Q: The target is a DUF1902 domain-containing protein from a Chloroflexota bacterium: MIEVTATPEASGWTCHVNVEDAGRTVSEHIVRATTQDLESLSPGARVEDLVRRSFEFLLERESPQSILRTFTLADISLYFPEYASVIGRK

The starting nanobody is: QVQLQESGGGLVQAGESLRLSCAASGGTSSIKTMGWFRQAPGKEREFVASIYWRTGNTYAMDFVKGRFTISRDNSKNTLYLQMNSLKPEDTAVYYCAASTFFLITPSLEDFDYWGQGTQVTVSS

Predicted complex (target, then binder):
Amino acid sequence: MIEVTATPEASGWTCHVNVEDAGRTVSEHIVRATTQDLESLSPGARVEDLVRRSFEFLLERESPQSILRTFTLADISLYFPEYASVIGRK
Amino acid sequence: QVQLQESGGGLVQAGESLRLSCAASGGTSSIKTMGWFRQAPGKEREFVASIYWRTGNTYAMDFVKGRFTISRDNSKNTLYLQMNSLKPEDTAVYYCAASTFFLITPSLEDFDYWGQGTQVTVSS
Repeated sequence: MIEVTATPEASGWTCHVNVEDAGRTVSEHIVRATTQDLESLSPGARVEDLVRRSFEFLLERESPQSILRTFTLADISLYFPEYASVIGRK
Repeated sequence: QVQLQESGGGLVQAGESLRLSCAASGGTSSIKTMGWFRQAPGKEREFVASIYWRTGNTYAMDFVKGRFTISRDNSKNTLYLQMNSLKPEDTAVYYCAASTFFLITPSLEDFDYWGQGTQVTVSS
């Protein structure tokens, strides 16, 4: 279960991400996403949906505990070059 | 508990190559990312390159792209930096670093473990 709460900023959002398993919090994260990130990765989507799908992508590959607590959505491409193409296809 | 030990530094002439090694020991199963930083005299420590330990995906700064190659040997828990076409401006102490996180930016704050550093000196 991935819960995302987005708070608007001047050029994007600060997203609080709560990762849960069986109703218990496993990890929490702060993810920054820009308007440009949303437009390039998933035009027309809500930022909450983009960030949730991004965490689904990450959790298929790593544990919640190895995901950095605070990062920018664009950082994902540093270690997973396929991220943009995967997330754009749904 | 993770311990990092660099080796392979030294004095070389411009245009030559050098290979740095970093052996990791201790609680290494938690390491997700390793990387190299460098610090020239009178300057701040700067990021050079990193590698995601499980997949081998790499990232390197533009100022070394094409000249430096980061790699790993998982069976030996060893990180390498192959430095080709060395220039005098590459002169620095080179540090190995490790992190338990994989979504890191090129920032000192994201790395938890550090080696002692190895001196690389490139003469003109």

A: All structures and binding effects described here are computed predictions, not measurements.

Q: With residues numbered sequentially along each chain, what does L103R in the binder's CDR3 do?

A: Predicted affinity decreases, so the starting design remains the incumbent. Leu103 rests against the target's Leu68, whereas the arginine variant cannot be placed reliably on the target. A long, charged side chain probably suits that nonpolar neighbour poorly.

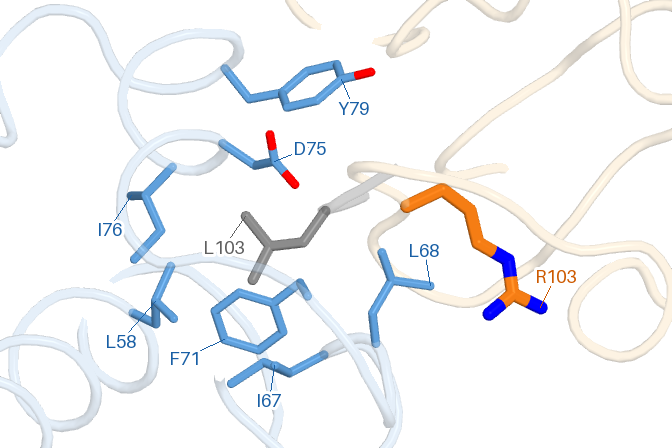
L103R is shown near target Leu68, Phe71 and Tyr79, with the old side chain gray, the new one orange and target residues blue. Dashes in these pictures mark polar contacts in a single prediction; the text counts only contacts that most of the models share.

Q: What about F101Q/F102D, in the same loop?

A: The predicted effect is negative. Phe101 lies against target Ser66, Ile67 and Leu68, while Phe102 meets target Leu58, Glu62, Ser66, Ile67 and Phe80. With both rings replaced by polar groups, no dependable binding mode emerges. Lost hydrophobic contact is a likely cause, though neither substitution can be blamed individually.

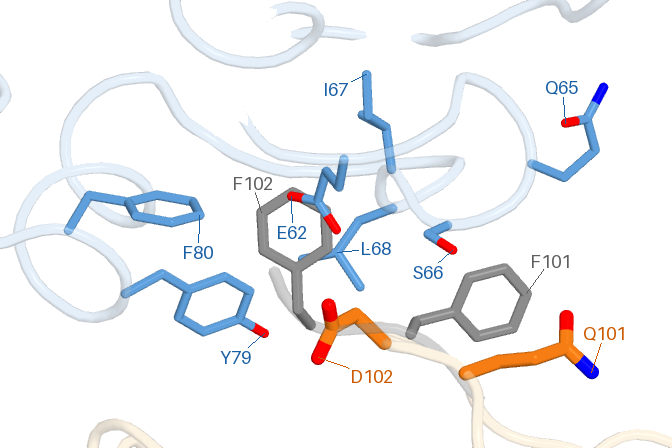
F101Q/F102D is shown with target residues including Glu62, Ser66, Ile67, Leu68 and Phe80.

Q: How does N57D in CDR2 fare?

A: It decreases predicted affinity. Asn57 hydrogen-bonds to the backbone of target Tyr79. Aspartate has a similar shape but is charged and cannot donate a hydrogen bond. Either difference could matter, but the variant's placement is too uncertain to tell.

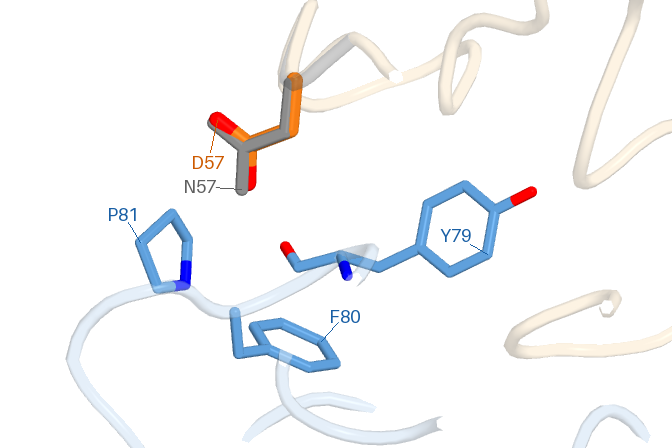
N57D is overlaid on the earlier design's pose beside target Tyr79, Phe80 and Pro81.

Q: And D110H in CDR3?

A: Predicted affinity increases, and this variant becomes the incumbent. Asp110 only grazes target Leu68, whereas His110 settles against it, plausibly because a ring is a better partner for leucine than a carboxylate is. The rest of the loop gains contacts too: Phe102 forms a backbone hydrogen bond with target Leu68, Ile104 meets that same leucine, and Leu103 reaches target Tyr79.

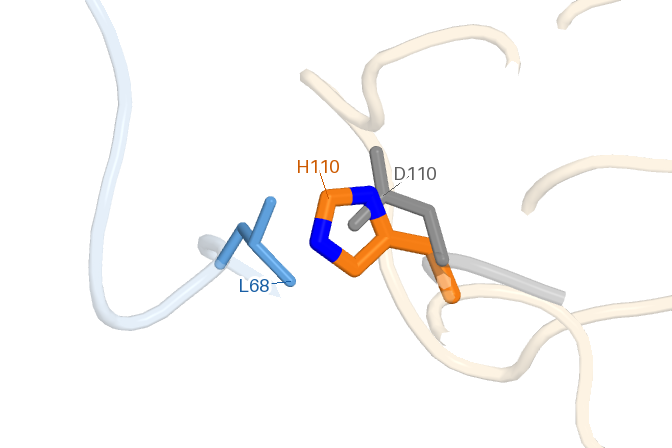
D110H is shown beside target Leu68.

Q: What happens with Y52F in CDR2?

A: The predicted effect is strongly negative. Tyr52 hydrogen-bonds to target Glu62 and lays its ring against target Tyr79 and Phe80. Phenylalanine keeps the ring, yet the variant yields no trustworthy complex. Since only the hydroxyl is removed, its bond to the glutamate appears important.

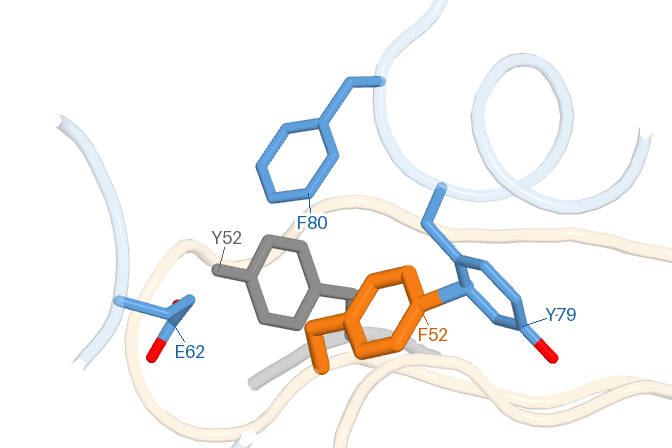
Y52F is shown with target Glu62, Tyr79 and Phe80.

Q: And Y52Q at the same position?

A: Predicted affinity decreases relative to the incumbent, and the binding mode is uncertain. Glutamine can form hydrogen bonds, but it is shorter, more flexible and not aromatic. The site seems to favor tyrosine's combination of a ring for target Tyr79 and Phe80 and a hydroxyl that reaches target Glu62.

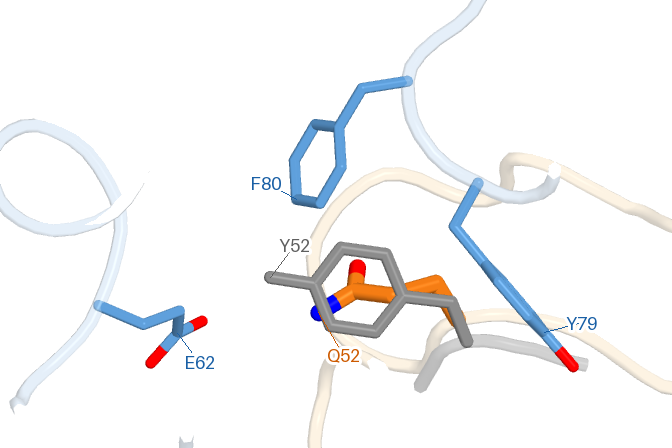
Y52Q is shown with target Glu62, Tyr79 and Phe80.

Q: What does T55N, also in CDR2, do?

A: Its predicted effect is positive, and it joins D110H in the incumbent. Thr55 has no consistent contact with the target, while Asn55 hydrogen-bonds to the backbone of target Tyr79, probably because its amide reaches farther than threonine's hydroxyl. The gain comes even though binder Phe101 loses contact with target Ile67.

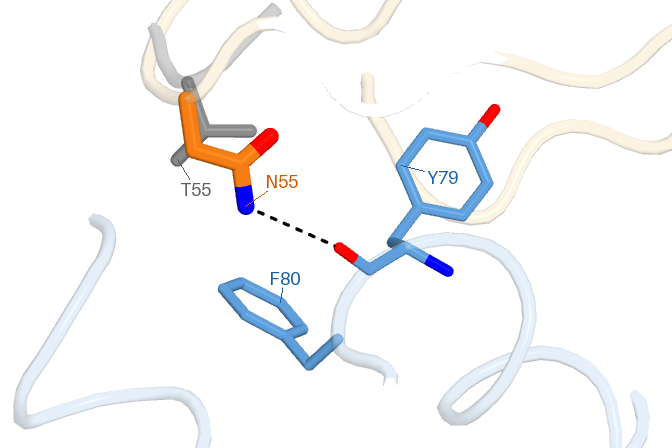
T55N appears beside target Tyr79 and Phe80.

Q: How about F101E in CDR3?

A: Predicted affinity decreases sharply. In the incumbent, Phe101 covers target Ser66 and Leu68, and the glutamate variant finds no convincing position on the target. A carboxylate there would presumably give up some of its surrounding water with little in return.

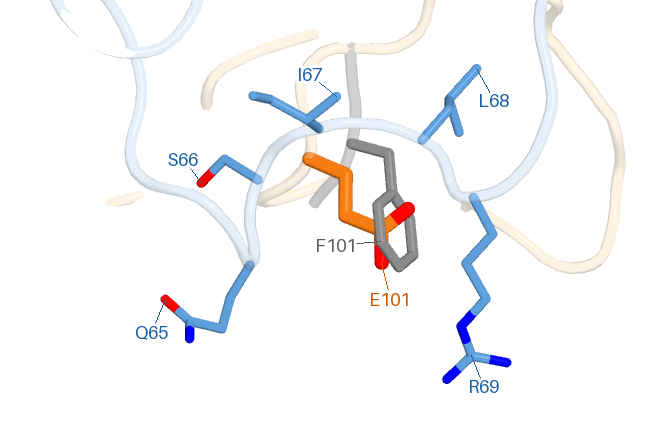
F101E is shown along the target stretch from Gln65 to Arg69.

Q: What comes of R54K/Y59I/F102I, spanning CDR2 and CDR3?

A: A large increase in predicted affinity, and all three substitutions are carried forward. Lys54 keeps the hydrogen bond that Arg54 makes to the backbone of target Arg61, but loses the salt bridge with target Glu62. Ile59 retains the tyrosine's contact with target Leu78 and adds target Tyr79.

Ile102 gives up packing against target Leu58 and Ser66, but still meets the target's Glu62, Ile67, Tyr79 and Phe80 and keeps its backbone bonds to Ser66 and Leu68. Binder Thr33 also gains a hydrogen bond to target Tyr79. Smaller side chains may let the loops seat better, though no single substitution can take the credit.

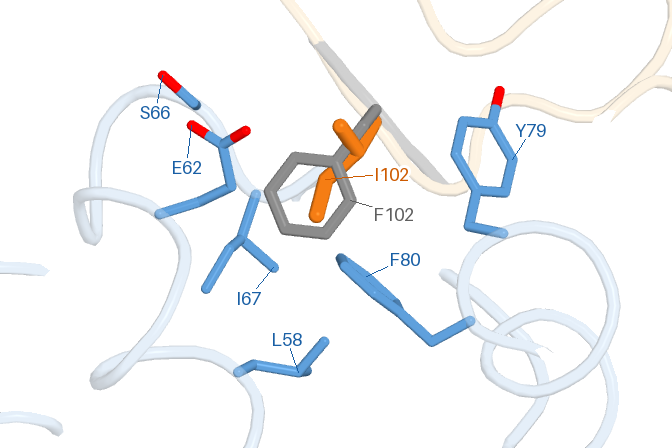
F102I is shown among target Leu58, Glu62, Ser66, Ile67, Tyr79 and Phe80.

Q: What about N57S/F101L?

A: The predicted effect is positive, making this variant the incumbent. Asn57, which by now bonds to the backbone of target Leu78 and touches target Pro81, gives way to a serine that lies against target Tyr79 and bonds to its backbone. Leu101 keeps the phenylalanine's contact with target Ser66 but not those with Ile67 and Leu68, and binder Ile104 loses a backbone hydrogen bond to target Tyr79. These mixed changes do not clearly explain the gain, but position 101 evidently need not be aromatic.

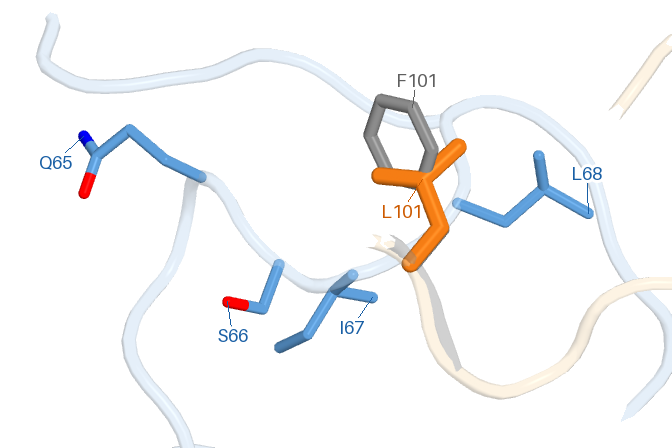
F101L is shown with target Gln65, Ser66, Ile67 and Leu68.

Q: How does T33S/Y52I, in CDR1 and CDR2, compare?

A: Predicted affinity decreases greatly. Ser33 lacks threonine's hydrogen bond to target Tyr79. Ile52 still touches that tyrosine but loses target Phe80 and Glu62, including the hydrogen bond. Binder Lys32 also stops packing against target Glu62, Lys54 loses its bond to target Arg61, and Ile104 trades contact with target Leu68 for a backbone bond to target Tyr79. This fits the other substitutions of Tyr52, although T33S may contribute.

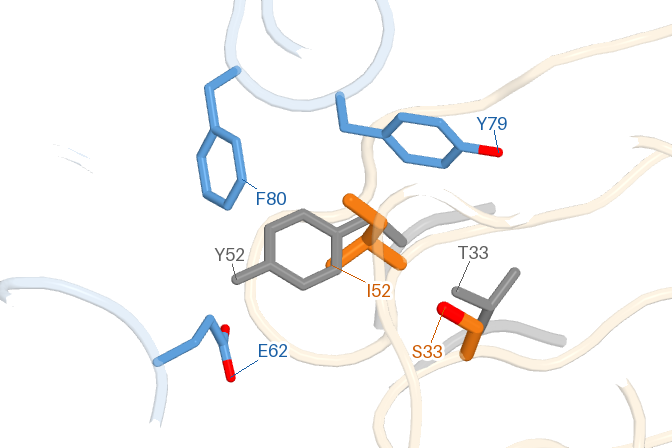
T33S/Y52I is shown with target Glu62, Tyr79 and Phe80.

Q: And S107D in CDR3?

A: The predicted effect is about neutral, and the incumbent stays. Neither serine nor aspartate makes a lasting contact with the target, which probably explains why the added charge is tolerated.

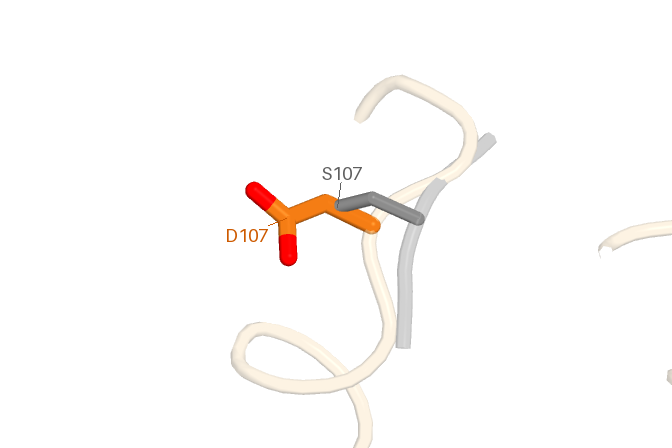
S107D is shown with no target residue close enough to draw.

Q: What does N55P do?

A: It decreases predicted affinity. Proline cannot make the side-chain hydrogen bond that Asn55 forms with the backbone of target Tyr79. Its neighbours let go as well: Lys54 loses its bond to target Arg61, and Ser57 loses both its bond and its packing with target Tyr79, although Ile59 gains contact there. Proline's constrained backbone may reshape CDR2.

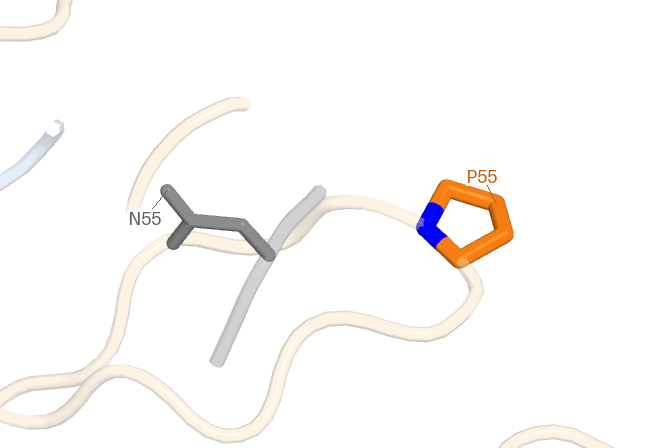
N55P is shown with the old binder laid onto the new pose and no target residue close enough to draw.

Q: What is the result of K54E/I102L/T105E?

A: A strongly negative predicted effect, with no reliable arrangement of the complex. In the incumbent, Lys54 bonds to the backbone of target Arg61, Ile102 sits against target Ile67, Tyr79 and Phe80, and Thr105 just brushes target Asp75. The new glutamates might be repelled by the target's Glu62 and Asp75, and leucine's different branching might fit less well, but these effects cannot be separated.

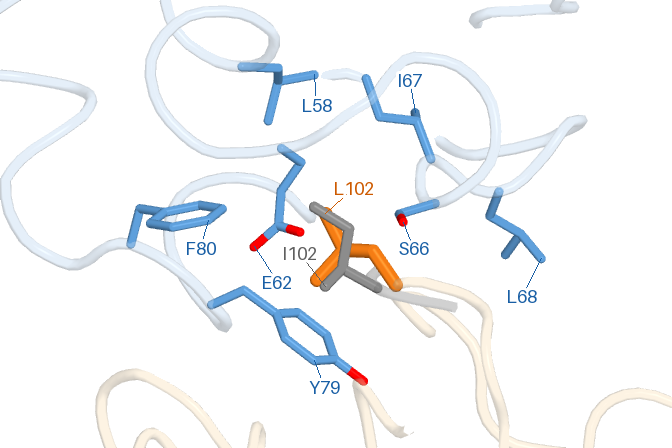
I102L is shown with target residues including Glu62, Ile67, Tyr79 and Phe80.

Q: And K54F/I59V/I102D?

A: Predicted affinity decreases steeply, and the model cannot settle on a binding mode. Phe54 lacks lysine's amino group for bonding to target Arg61, Val59 shortens the side chain facing target Leu78, and Asp102 brings negative charge to a largely hydrophobic site beside target Glu62. That charge is a plausible cause, but this variant does not isolate it.

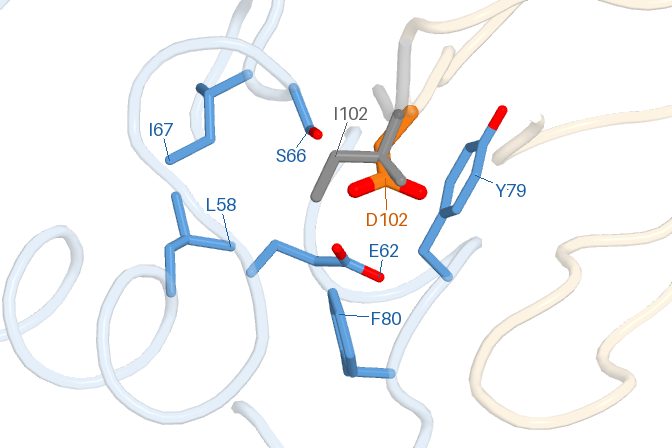
I102D is overlaid on the earlier design's pose near target Glu62, Ile67, Tyr79 and Phe80.

Q: How does I104V in CDR3 fare?

A: Predicted affinity is essentially unchanged, so Ile104 stays. The shorter valine loses contact with target Leu68, while the backbones of binder Val104 and Leu103 gain hydrogen bonds to target Tyr79, which binder Ile59 now touches too. The gains and the loss may roughly cancel.

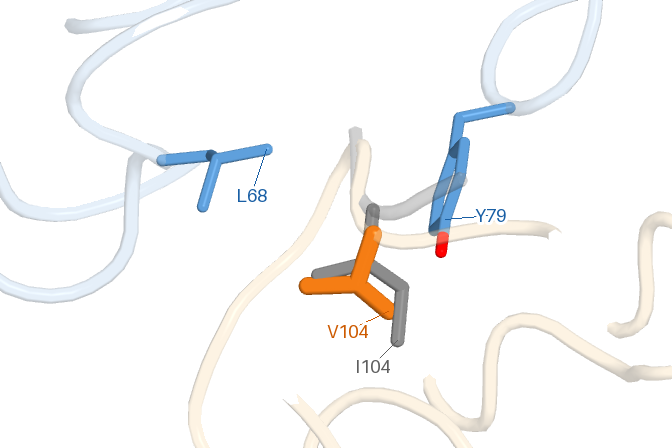
I104V appears with target Leu68 and Tyr79.

Q: What about I104L/D112A?

A: The predicted effect is negative. Leu104 preserves the contact with target Leu68 and adds a backbone hydrogen bond to target Tyr79, but binder Thr33 loses its own bond to that tyrosine. Position 112 has no stable target contact as either residue. The contacts do not clearly account for the decrease.

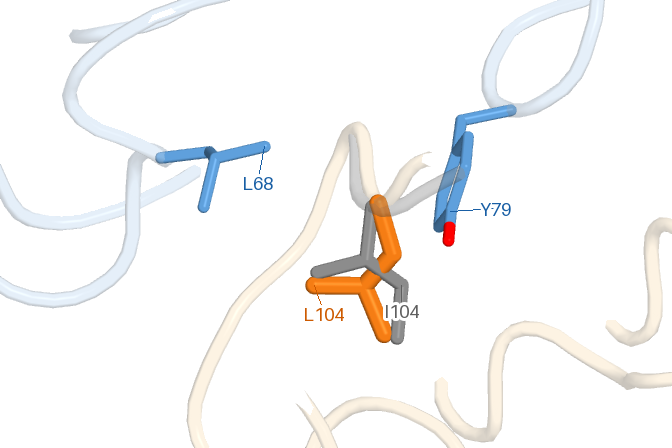
I104L appears with target Leu68 and Tyr79.

Q: What happens with I102T?

A: There is a large decrease in predicted affinity. Thr102 keeps the backbone bonds to target Ser66 and Leu68 and still touches Ile67, but no longer meets the target's Glu62, Tyr79 or Phe80. Binder Thr33 loses its bond to target Tyr79, and new contacts to that tyrosine from Ile59 and the Ile104 backbone do not compensate. Threonine branches like isoleucine but is smaller and polar, which suggests that this position needs nonpolar bulk.

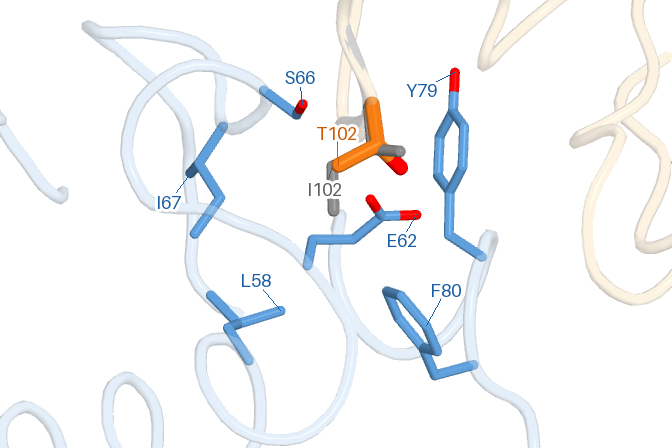
I102T is shown among target Leu58, Glu62, Ser66, Ile67, Tyr79 and Phe80.

Q: Which design comes out best overall?

A: The incumbent carrying R54K/T55N/N57S/Y59I/F101L/F102I/D110H. Its predicted affinity is far above that of the starting design, and its interface is modelled with confidence.

Its sequence is: QVQLQESGGGLVQAGESLRLSCAASGGTSSIKTMGWFRQAPGKEREFVASIYWKNGSTIAMDFVKGRFTISRDNSKNTLYLQMNSLKPEDTAVYYCAASTLILITPSLEHFDYWGQGTQVTVSS

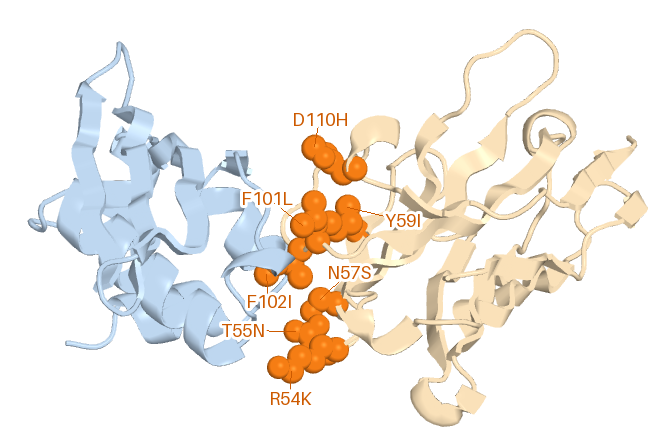
The whole final complex is shown with the target pale blue, the binder pale orange and the side chains that differ from the start as orange spheres.

Q: What does this target want from a binder?

A: The predictions favor a hydrophobic CDR3 segment whose backbone pairs with target Ser66 and Leu68. Binder position 102 calls for a substantial nonpolar side chain, here isoleucine, against target Ile67, Tyr79 and Phe80. Beside it, Leu103 lies among target Leu58, Phe71, Asp75, Ile76 and Tyr79, and Leu101 covers target Ser66. Binder Ile104 and His110 both meet target Leu68, though valine is tolerated at 104.

They also favor polar contacts from the other loops. The clearest preference is for Tyr52, with its hydroxyl on target Glu62 and its ring against target Tyr79 and Phe80. That target tyrosine also takes hydrogen bonds from binder Thr33 and, through its backbone, from Asn55 and Ser57. Binder Lys32 forms a salt bridge with target Glu62, Lys54 bonds to the backbone of target Arg61, and Ile59 adds nonpolar contact with target Leu78.

The predictions argue against replacing Tyr52, placing proline at 55 or aspartate at 57, introducing charge at 101 to 103, or putting a small polar residue at 102. Added negative charge is tolerated at binder position 107, which makes no consistent contact with the target.